Q: What surface does this minibinder cover on its target, the gamma-glutamylcyclotransferase AIG2-like domain-containing protein from Bowmanella?

A: It covers a patch made mostly of strands and their adjoining loops, including the target's N-terminus. The structures and binding outcomes described here are all computer predictions, based on how a model rates the interface, and none is a measurement.

Q: The target sequence is: MSGHTLYFAYGSNMSQARLAARIPSASKLIAAELMGFVLAFNKPGMDGSAKGNLLRTGNPIDSVWGVVYQIDSAALPLLDRIEGDGYIRRTVAVYLDDIRLEVQTYLATQVQTDLKPFTWYKRHVLTGARENSLPAAHIRYISSVKAIKDPKLPRHNMEVGLYHDGTETPLVNSLAPARASVGF

The starting binder, 89 residues long, is: FDEEKFLEFLEKALQKQIKRLEEAKKAGEKDMERVFLEALAELAFAVNDYMKAQGVGEDEESKKFHAFALKELLKALNELRKFYEELMA

Folding the sequences together gives this model.
Amino acid sequence: MSGHTLYFAYGSNMSQARLAARIPSASKLIAAELMGFVLAFNKPGMDGSAKGNLLRTGNPIDSVWGVVYQIDSAALPLLDRIEGDGYIRRTVAVYLDDIRLEVQTYLATQVQTDLKPFTWYKRHVLTGARENSLPAAHIRYISSVKAIKDPKLPRHNMEVGLYHDGTETPLVNSLAPARASVGF
Amino acid sequence: FDEEKFLEFLEKALQKQIKRLEEAKKAGEKDMERVFLEALAELAFAVNDYMKAQGVGEDEESKKFHAFALKELLKALNELRKFYEELMA
């Protein structure tokens, strides 16, 4: 057994810049599909907004696209802490065409359906979906999710500044290894 | 970027996992499906580690090599699955 783990991200961690800042060993592998689930924005966040979650439907036509990362297994406790007590880590099966892989992912421990994601959170999810070339239908679904503006403008500006402040992502700049930019 | 060298590496990595499956079955392993799923993961890890060791980055040449390598990995994963199905038939 190698010291690696396959991790399936379906929310803001699909943004490589955002994940690598927190888990330096994270390396993007490939986009994959999780069957029998739908992507929902119903995990309550500490900031009063909704975060992403996977809802099991049991319907074989339902699926969620995401990104499989390779991470050091030693980083799993850190990833658990970053995700926090509102999520729990579970093994799920994802598909690359017909190839089944078992991966780790995070499911909400409680759901709350009357919250909306903040617009900056939705932007992280969309950025990750686009940079990983997820299917157009999945991107359109994410785009259709209603979001609300964060009432704390400084937090909003800090979050969106990641994408427009220098024309390039700070963590994946060019041929040199990038280190995480300040701010998250 | 050296595609032929990558393909030689990939073939060796694939044969290593094929041998692992054969040895596990001969040894009477109780959970062959778990061994197979682990073999798939190990093949993916080997390819990713190879790309990192070659210094694959974000430039255009690196993006082309990454796409080539992932396409070949998918073929190898399918070969491993077909071998497993024949082994267990």

What does L40A do, in the binder's second helix?

A: It is predicted to be strongly deleterious. Binder L40 rests against target I99 and L101, and with alanine there, the model cannot place the binder reliably. A methyl group is probably too short to cover these hydrophobic side chains. The starting design remains the current lead.

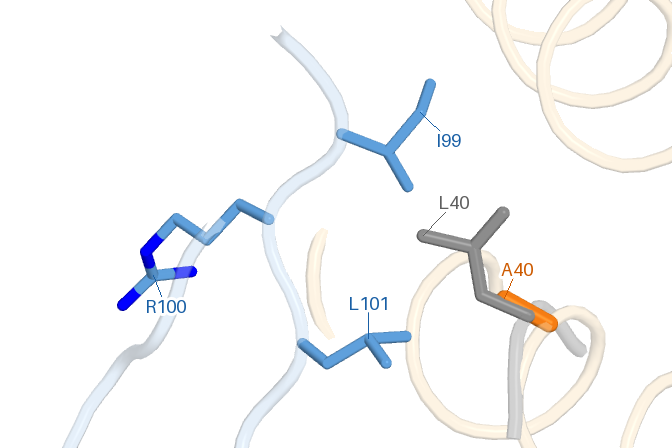
L40A is overlaid on the earlier pose near target I99, R100 and L101, with the old side chain gray, the new one orange and target residues blue. Here and below, any dashes link polar atoms that lie close in one sampled model; the text counts only contacts that most of the models share.

Q: How about L70V, in the third helix?

A: This mutant is a far better predicted binder and becomes the current lead. The leucine only grazes target L29, whereas valine sits against target I30. Elsewhere, binder H66 gains a hydrogen bond to the backbone of target K28, while binder N48 loses its contact with L29. The shorter side chain may let the helix settle more comfortably against this strand.

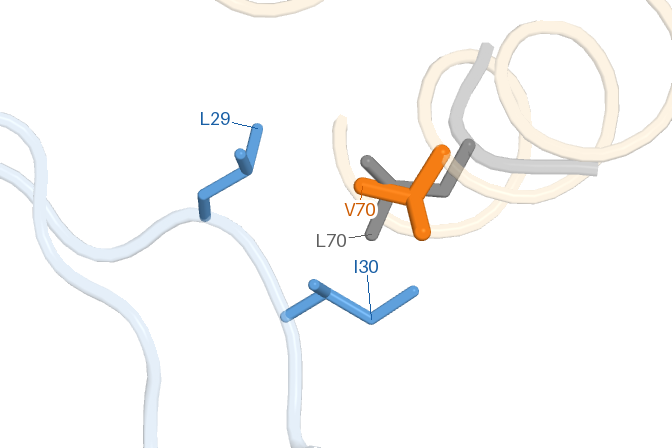
L70V is shown with target L29 and I30.

Q: With V70 in place, what does A44K do in the second helix?

A: By the model, it makes binding much less likely. Binder A44 lightly brushes target L29 and Q70, and the lysine mutant has no dependable docked arrangement. There is probably too little room here for a long, charged side chain.

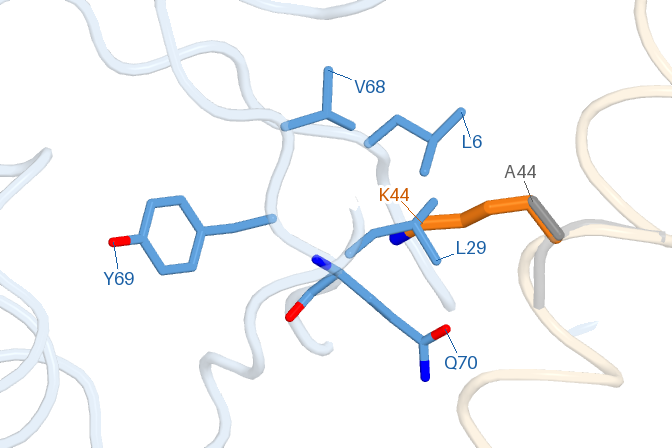
A44K is overlaid on the earlier pose beside target L6, L29, V68, Y69 and Q70.

Q: And E33D, earlier in that helix?

A: It is predicted to be neutral, so the current lead keeps E33. The glutamate forms a salt bridge with target R100, while the shorter aspartate makes no lasting target contact. Other contacts appear and may compensate: binder E42 hydrogen bonds to the backbone of target S2, and binder N48 and K52 meet target L29 and S27, respectively.

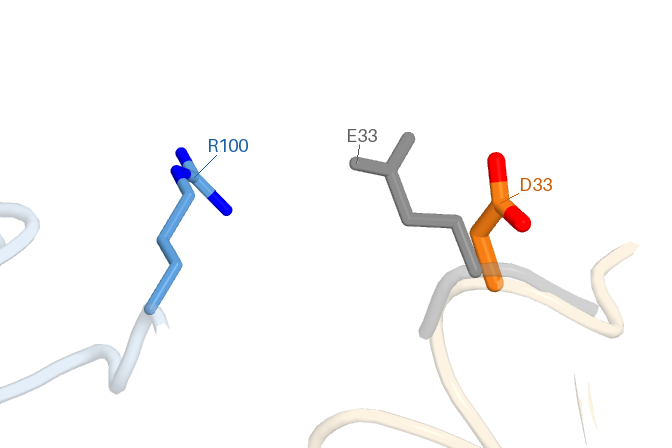
E33D is shown with target R100.

Q: What happens with N78W, in the third helix?

A: The substitution is computed to be highly unfavorable. Binder N78 lies against target I99, and with tryptophan the model finds no convincing fit. The large indole ring may crowd the target loop that carries I99.

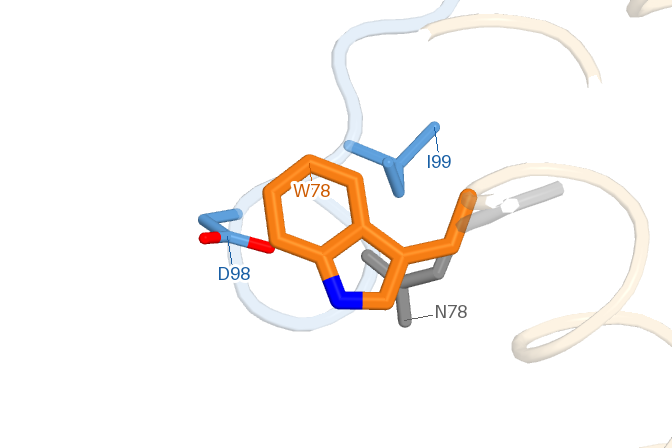
N78W appears beside target D98 and I99.

Q: What about L40F, in the second helix?

A: This is a much poorer predicted binder. The leucine's contacts with target I99 and L101 give way to an uncertain placement of the whole binder. Since alanine also fares badly, the site seems to need leucine's size and shape as well as its hydrophobicity.

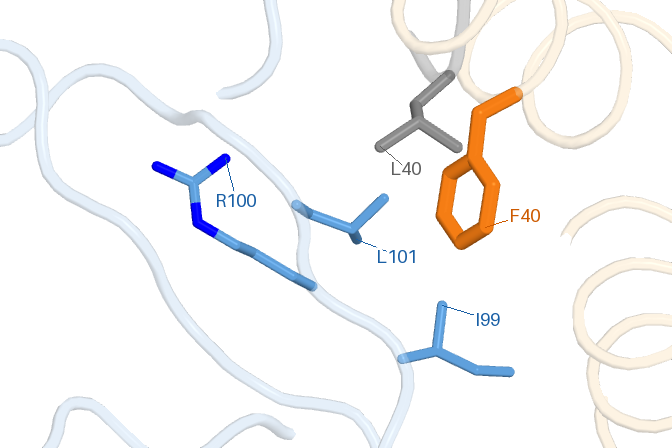
L40F is shown with target I99, R100 and L101.

Q: How does N48G fare, farther along that helix?

A: It is predicted to be harmless, but does not displace the current lead. Binder N48 hydrogen bonds to target S27 and Q70 and leans on Q70, whereas glycine only skims L29 and Q70. Binder R34 also gains a salt bridge with target E102. Either the asparagine's hydrogen bonds add little, or the new bridge offsets their loss.

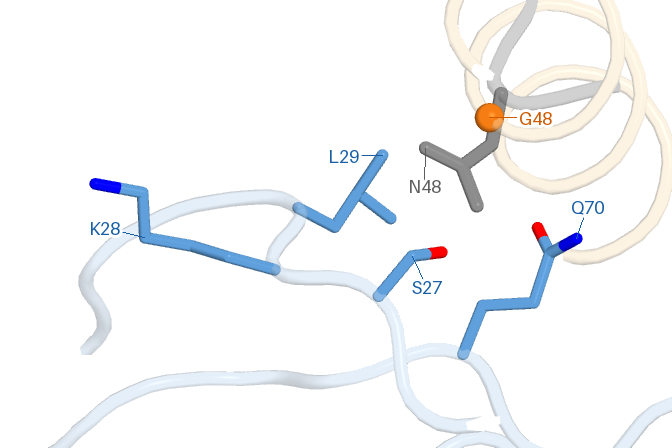
N48G is shown with target S27, K28, L29 and Q70.

Q: And L37N, also in the second helix?

A: It is predicted to be beneficial, and the current lead becomes L70V+L37N. Leucine simply lies against target E102, while asparagine keeps that contact and adds a hydrogen bond. An amide that can donate to the carboxylate is plausibly a better neighbor for it than a hydrocarbon.

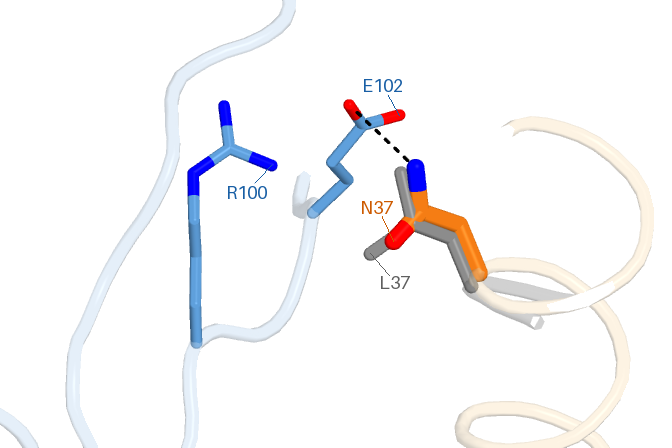
L37N appears beside target R100 and E102.

Q: What does N37K do at that same position?

A: The model makes this mutant far less likely to bind. Lysine still touches target E102 and replaces the hydrogen bond with a salt bridge, but it also brings its positive charge near target R100. That repulsion may outweigh the attraction, which would explain why an uncharged polar group suits this spot. N37 stays.

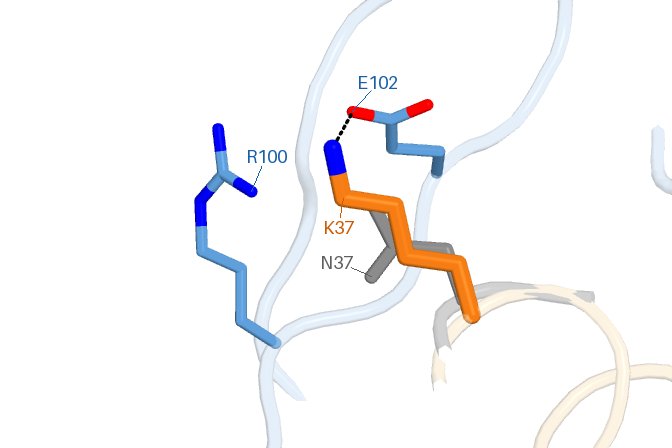
N37K appears beside target R100 and E102.

Q: What about L77K, in the third helix?

A: It is predicted to be very harmful. Binder L77 makes a hydrophobic contact with target I99, and the lysine mutant yields no trustworthy complex. A likely cause is the cost of pulling a charged group out of water to face a nonpolar side chain.

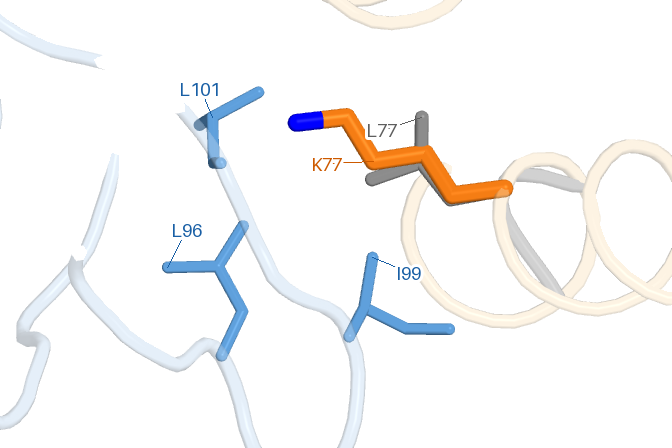
L77K is overlaid on the earlier pose near target L96, I99 and L101.

Q: And N78E, next door?

A: That gives a poorer predicted binder. Glutamate touches target I99 as asparagine does, but the binder shifts, and its R81 loses a salt bridge with target D98. Adding a negative charge near this acidic loop may be what disturbs the arrangement.

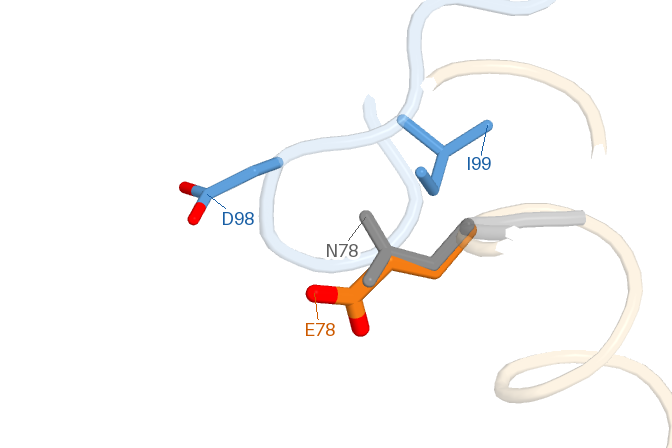
N78E is shown with target D98 and I99.

Q: How does L40F behave now that the current lead carries N37?

A: Again it is computed to be strongly unfavorable. In this background, binder L40 makes only glancing contact with target R100 and L101, yet phenylalanine still leaves the binding mode unresolved. Such light contacts do not explain so large a penalty, though the rigid ring may simply not fit.

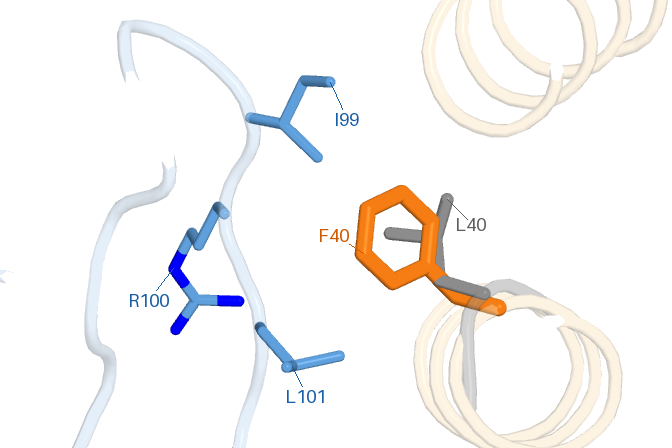
L40F appears beside target I99, R100 and L101.

Q: What does R81K do, in the third helix?

A: Predicted binding is about the same, and the current lead retains R81. Both side chains hydrogen bond to the backbone of target D98 and rest on target I99. Lysine lacks arginine's salt bridge with D98, while binder L40 regains contact with I99. The bridge therefore seems dispensable when the surrounding contacts hold.

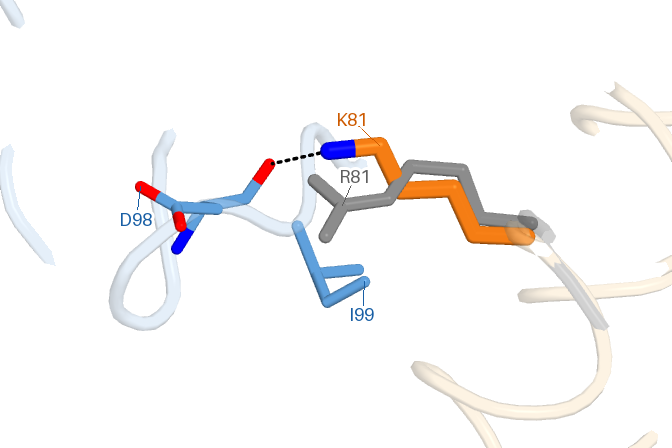
R81K is shown with target D98 and I99.

Q: Back in the second helix, what about N48Y?

A: This substitution is predicted to be severely deleterious. Tyrosine lies against target S27 and Q70, without the hydrogen bonds that asparagine makes to them. Glycine gives up those bonds at no apparent cost, so the bulk of the ring is the likelier problem.

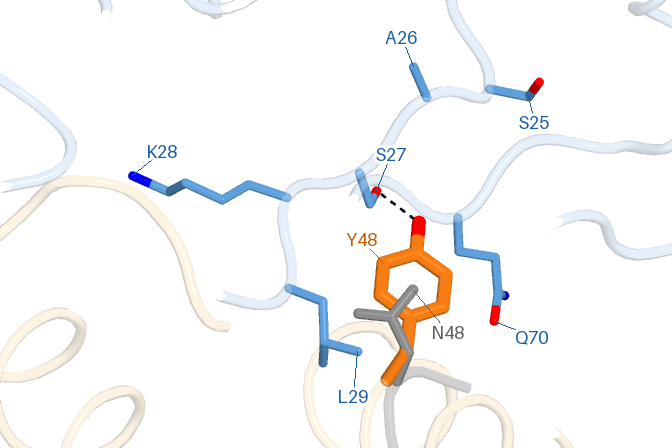
N48Y is shown with target S25, A26, S27, K28, L29 and Q70.

Q: And N78S, in the third helix?

A: It is predicted to be neutral and is not carried forward. Serine scarcely reaches target I99, which the asparagine sits against. Taken with tryptophan and glutamate, this suggests that staying small and uncharged matters more at binder position 78 than the contact itself.

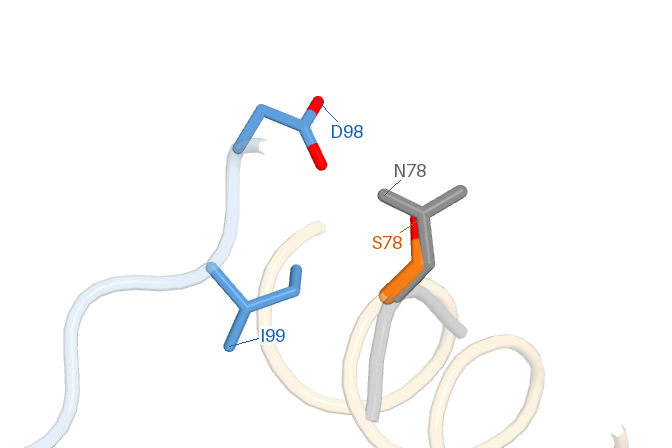
N78S appears beside target D98 and I99.

Q: How does D49E fare, in the second helix?

A: The mutant is much less likely to bind, by the model. Binder D49 hydrogen bonds to both H4 and Q70 of the target, while glutamate keeps only the bond to Q70. The charge is unchanged, so the extra methylene probably moves the carboxylate out of position for H4.

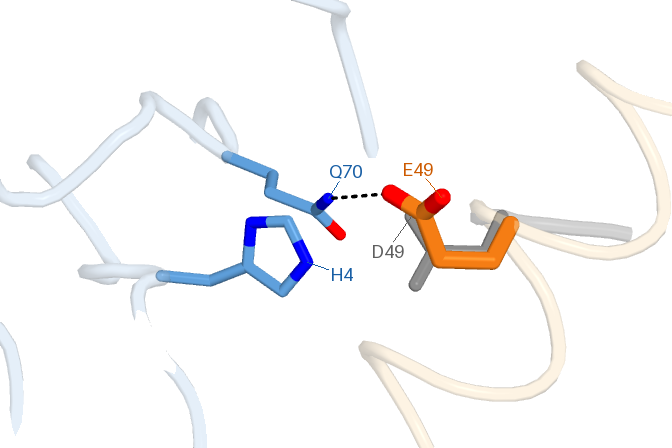
D49E is shown with target H4 and Q70.

Q: What about N48V, just before it?

A: It is predicted to be helpful and joins the current lead. Valine gives up the hydrogen bonds to target S27 and Q70, but stays against Q70 and adds a hydrophobic contact with target L29. A compact nonpolar group seems to fill space that glycine leaves empty and tyrosine overfills.

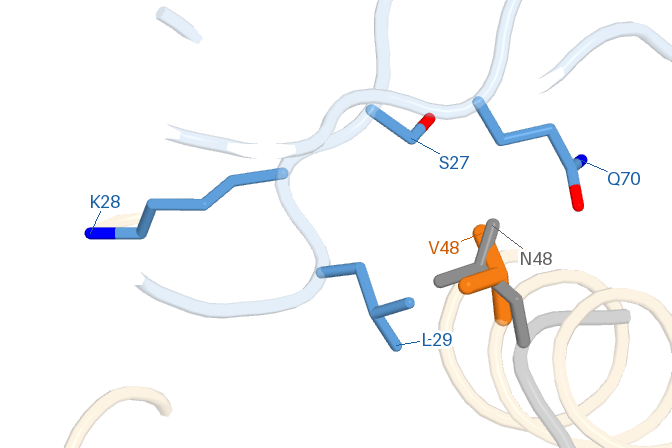
N48V is shown with target S27, K28, L29 and Q70.

Q: And A41D, in the same helix?

A: It is computed to be unfavorable, so A41 stays. The alanine lightly touches target L6 and L101, and aspartate does the same while also brushing target E102. The contacts change little, but a carboxylate is probably ill suited to a spot between leucines and another acid.

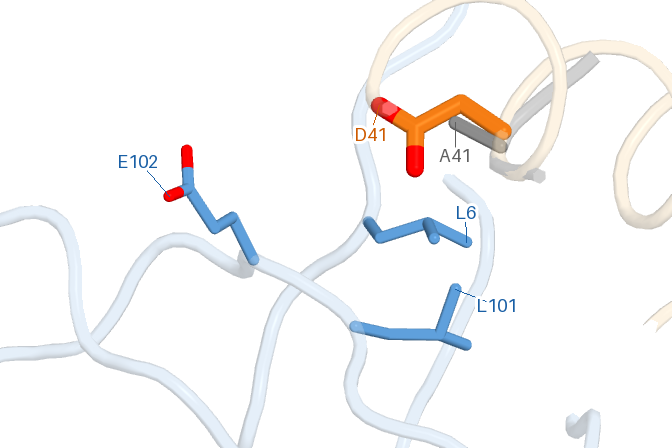
A41D appears beside target L6, L101 and E102.

Q: Which design comes out best overall?

A: It is L70V+L37N+N48V, a far better predicted binder than the start, with a confidently modelled interface.

Its sequence is: FDEEKFLEFLEKALQKQIKRLEEAKKAGEKDMERVFNEALAELAFAVVDYMKAQGVGEDEESKKFHAFAVKELLKALNELRKFYEELMA

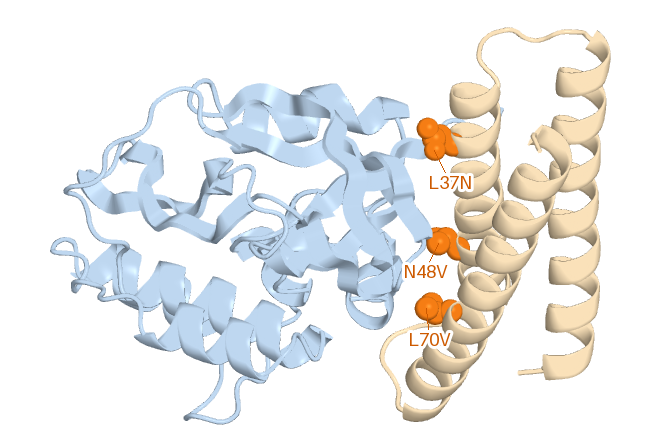
The whole final complex is shown with the target pale blue, the binder pale orange and the side chains from L70V+L37N+N48V as orange spheres.

Q: What does this target want from a binder?

A: The predictions favor closely fitted aliphatic side chains over the target's hydrophobic residues. On the binder's third helix, V70 meets target I30, L74 meets I30 and L96, and L77 meets I99. On the second helix, they favor valine at 48 against target L29 and Q70, and leucine at 40 near target L101. Binder F45 spreads over target S2, H4, T5, L6 and Q70, although no mutant tests it or L74.

Among the polar contacts, the model prefers an uncharged hydrogen bond donor at binder position 37 for target E102, and the short reach of aspartate at 49 for target H4 and Q70. Either arginine or lysine serves at 81 for the backbone of target D98. Binder E42, K52 and H66 also contact the target, at S2, S27 and the K28 backbone respectively, but their contributions are untested.

The predictions disfavor replacing the binder's A41 with aspartate, or its N37, A44 or L77 with lysine. They also disfavor aromatic bulk at binder positions 40, 48 and 78, shrinking L40 to alanine, and lengthening D49 to glutamate. At position 78, they favor a small, uncharged side chain such as asparagine or serine over an acid beside the target's acidic loop.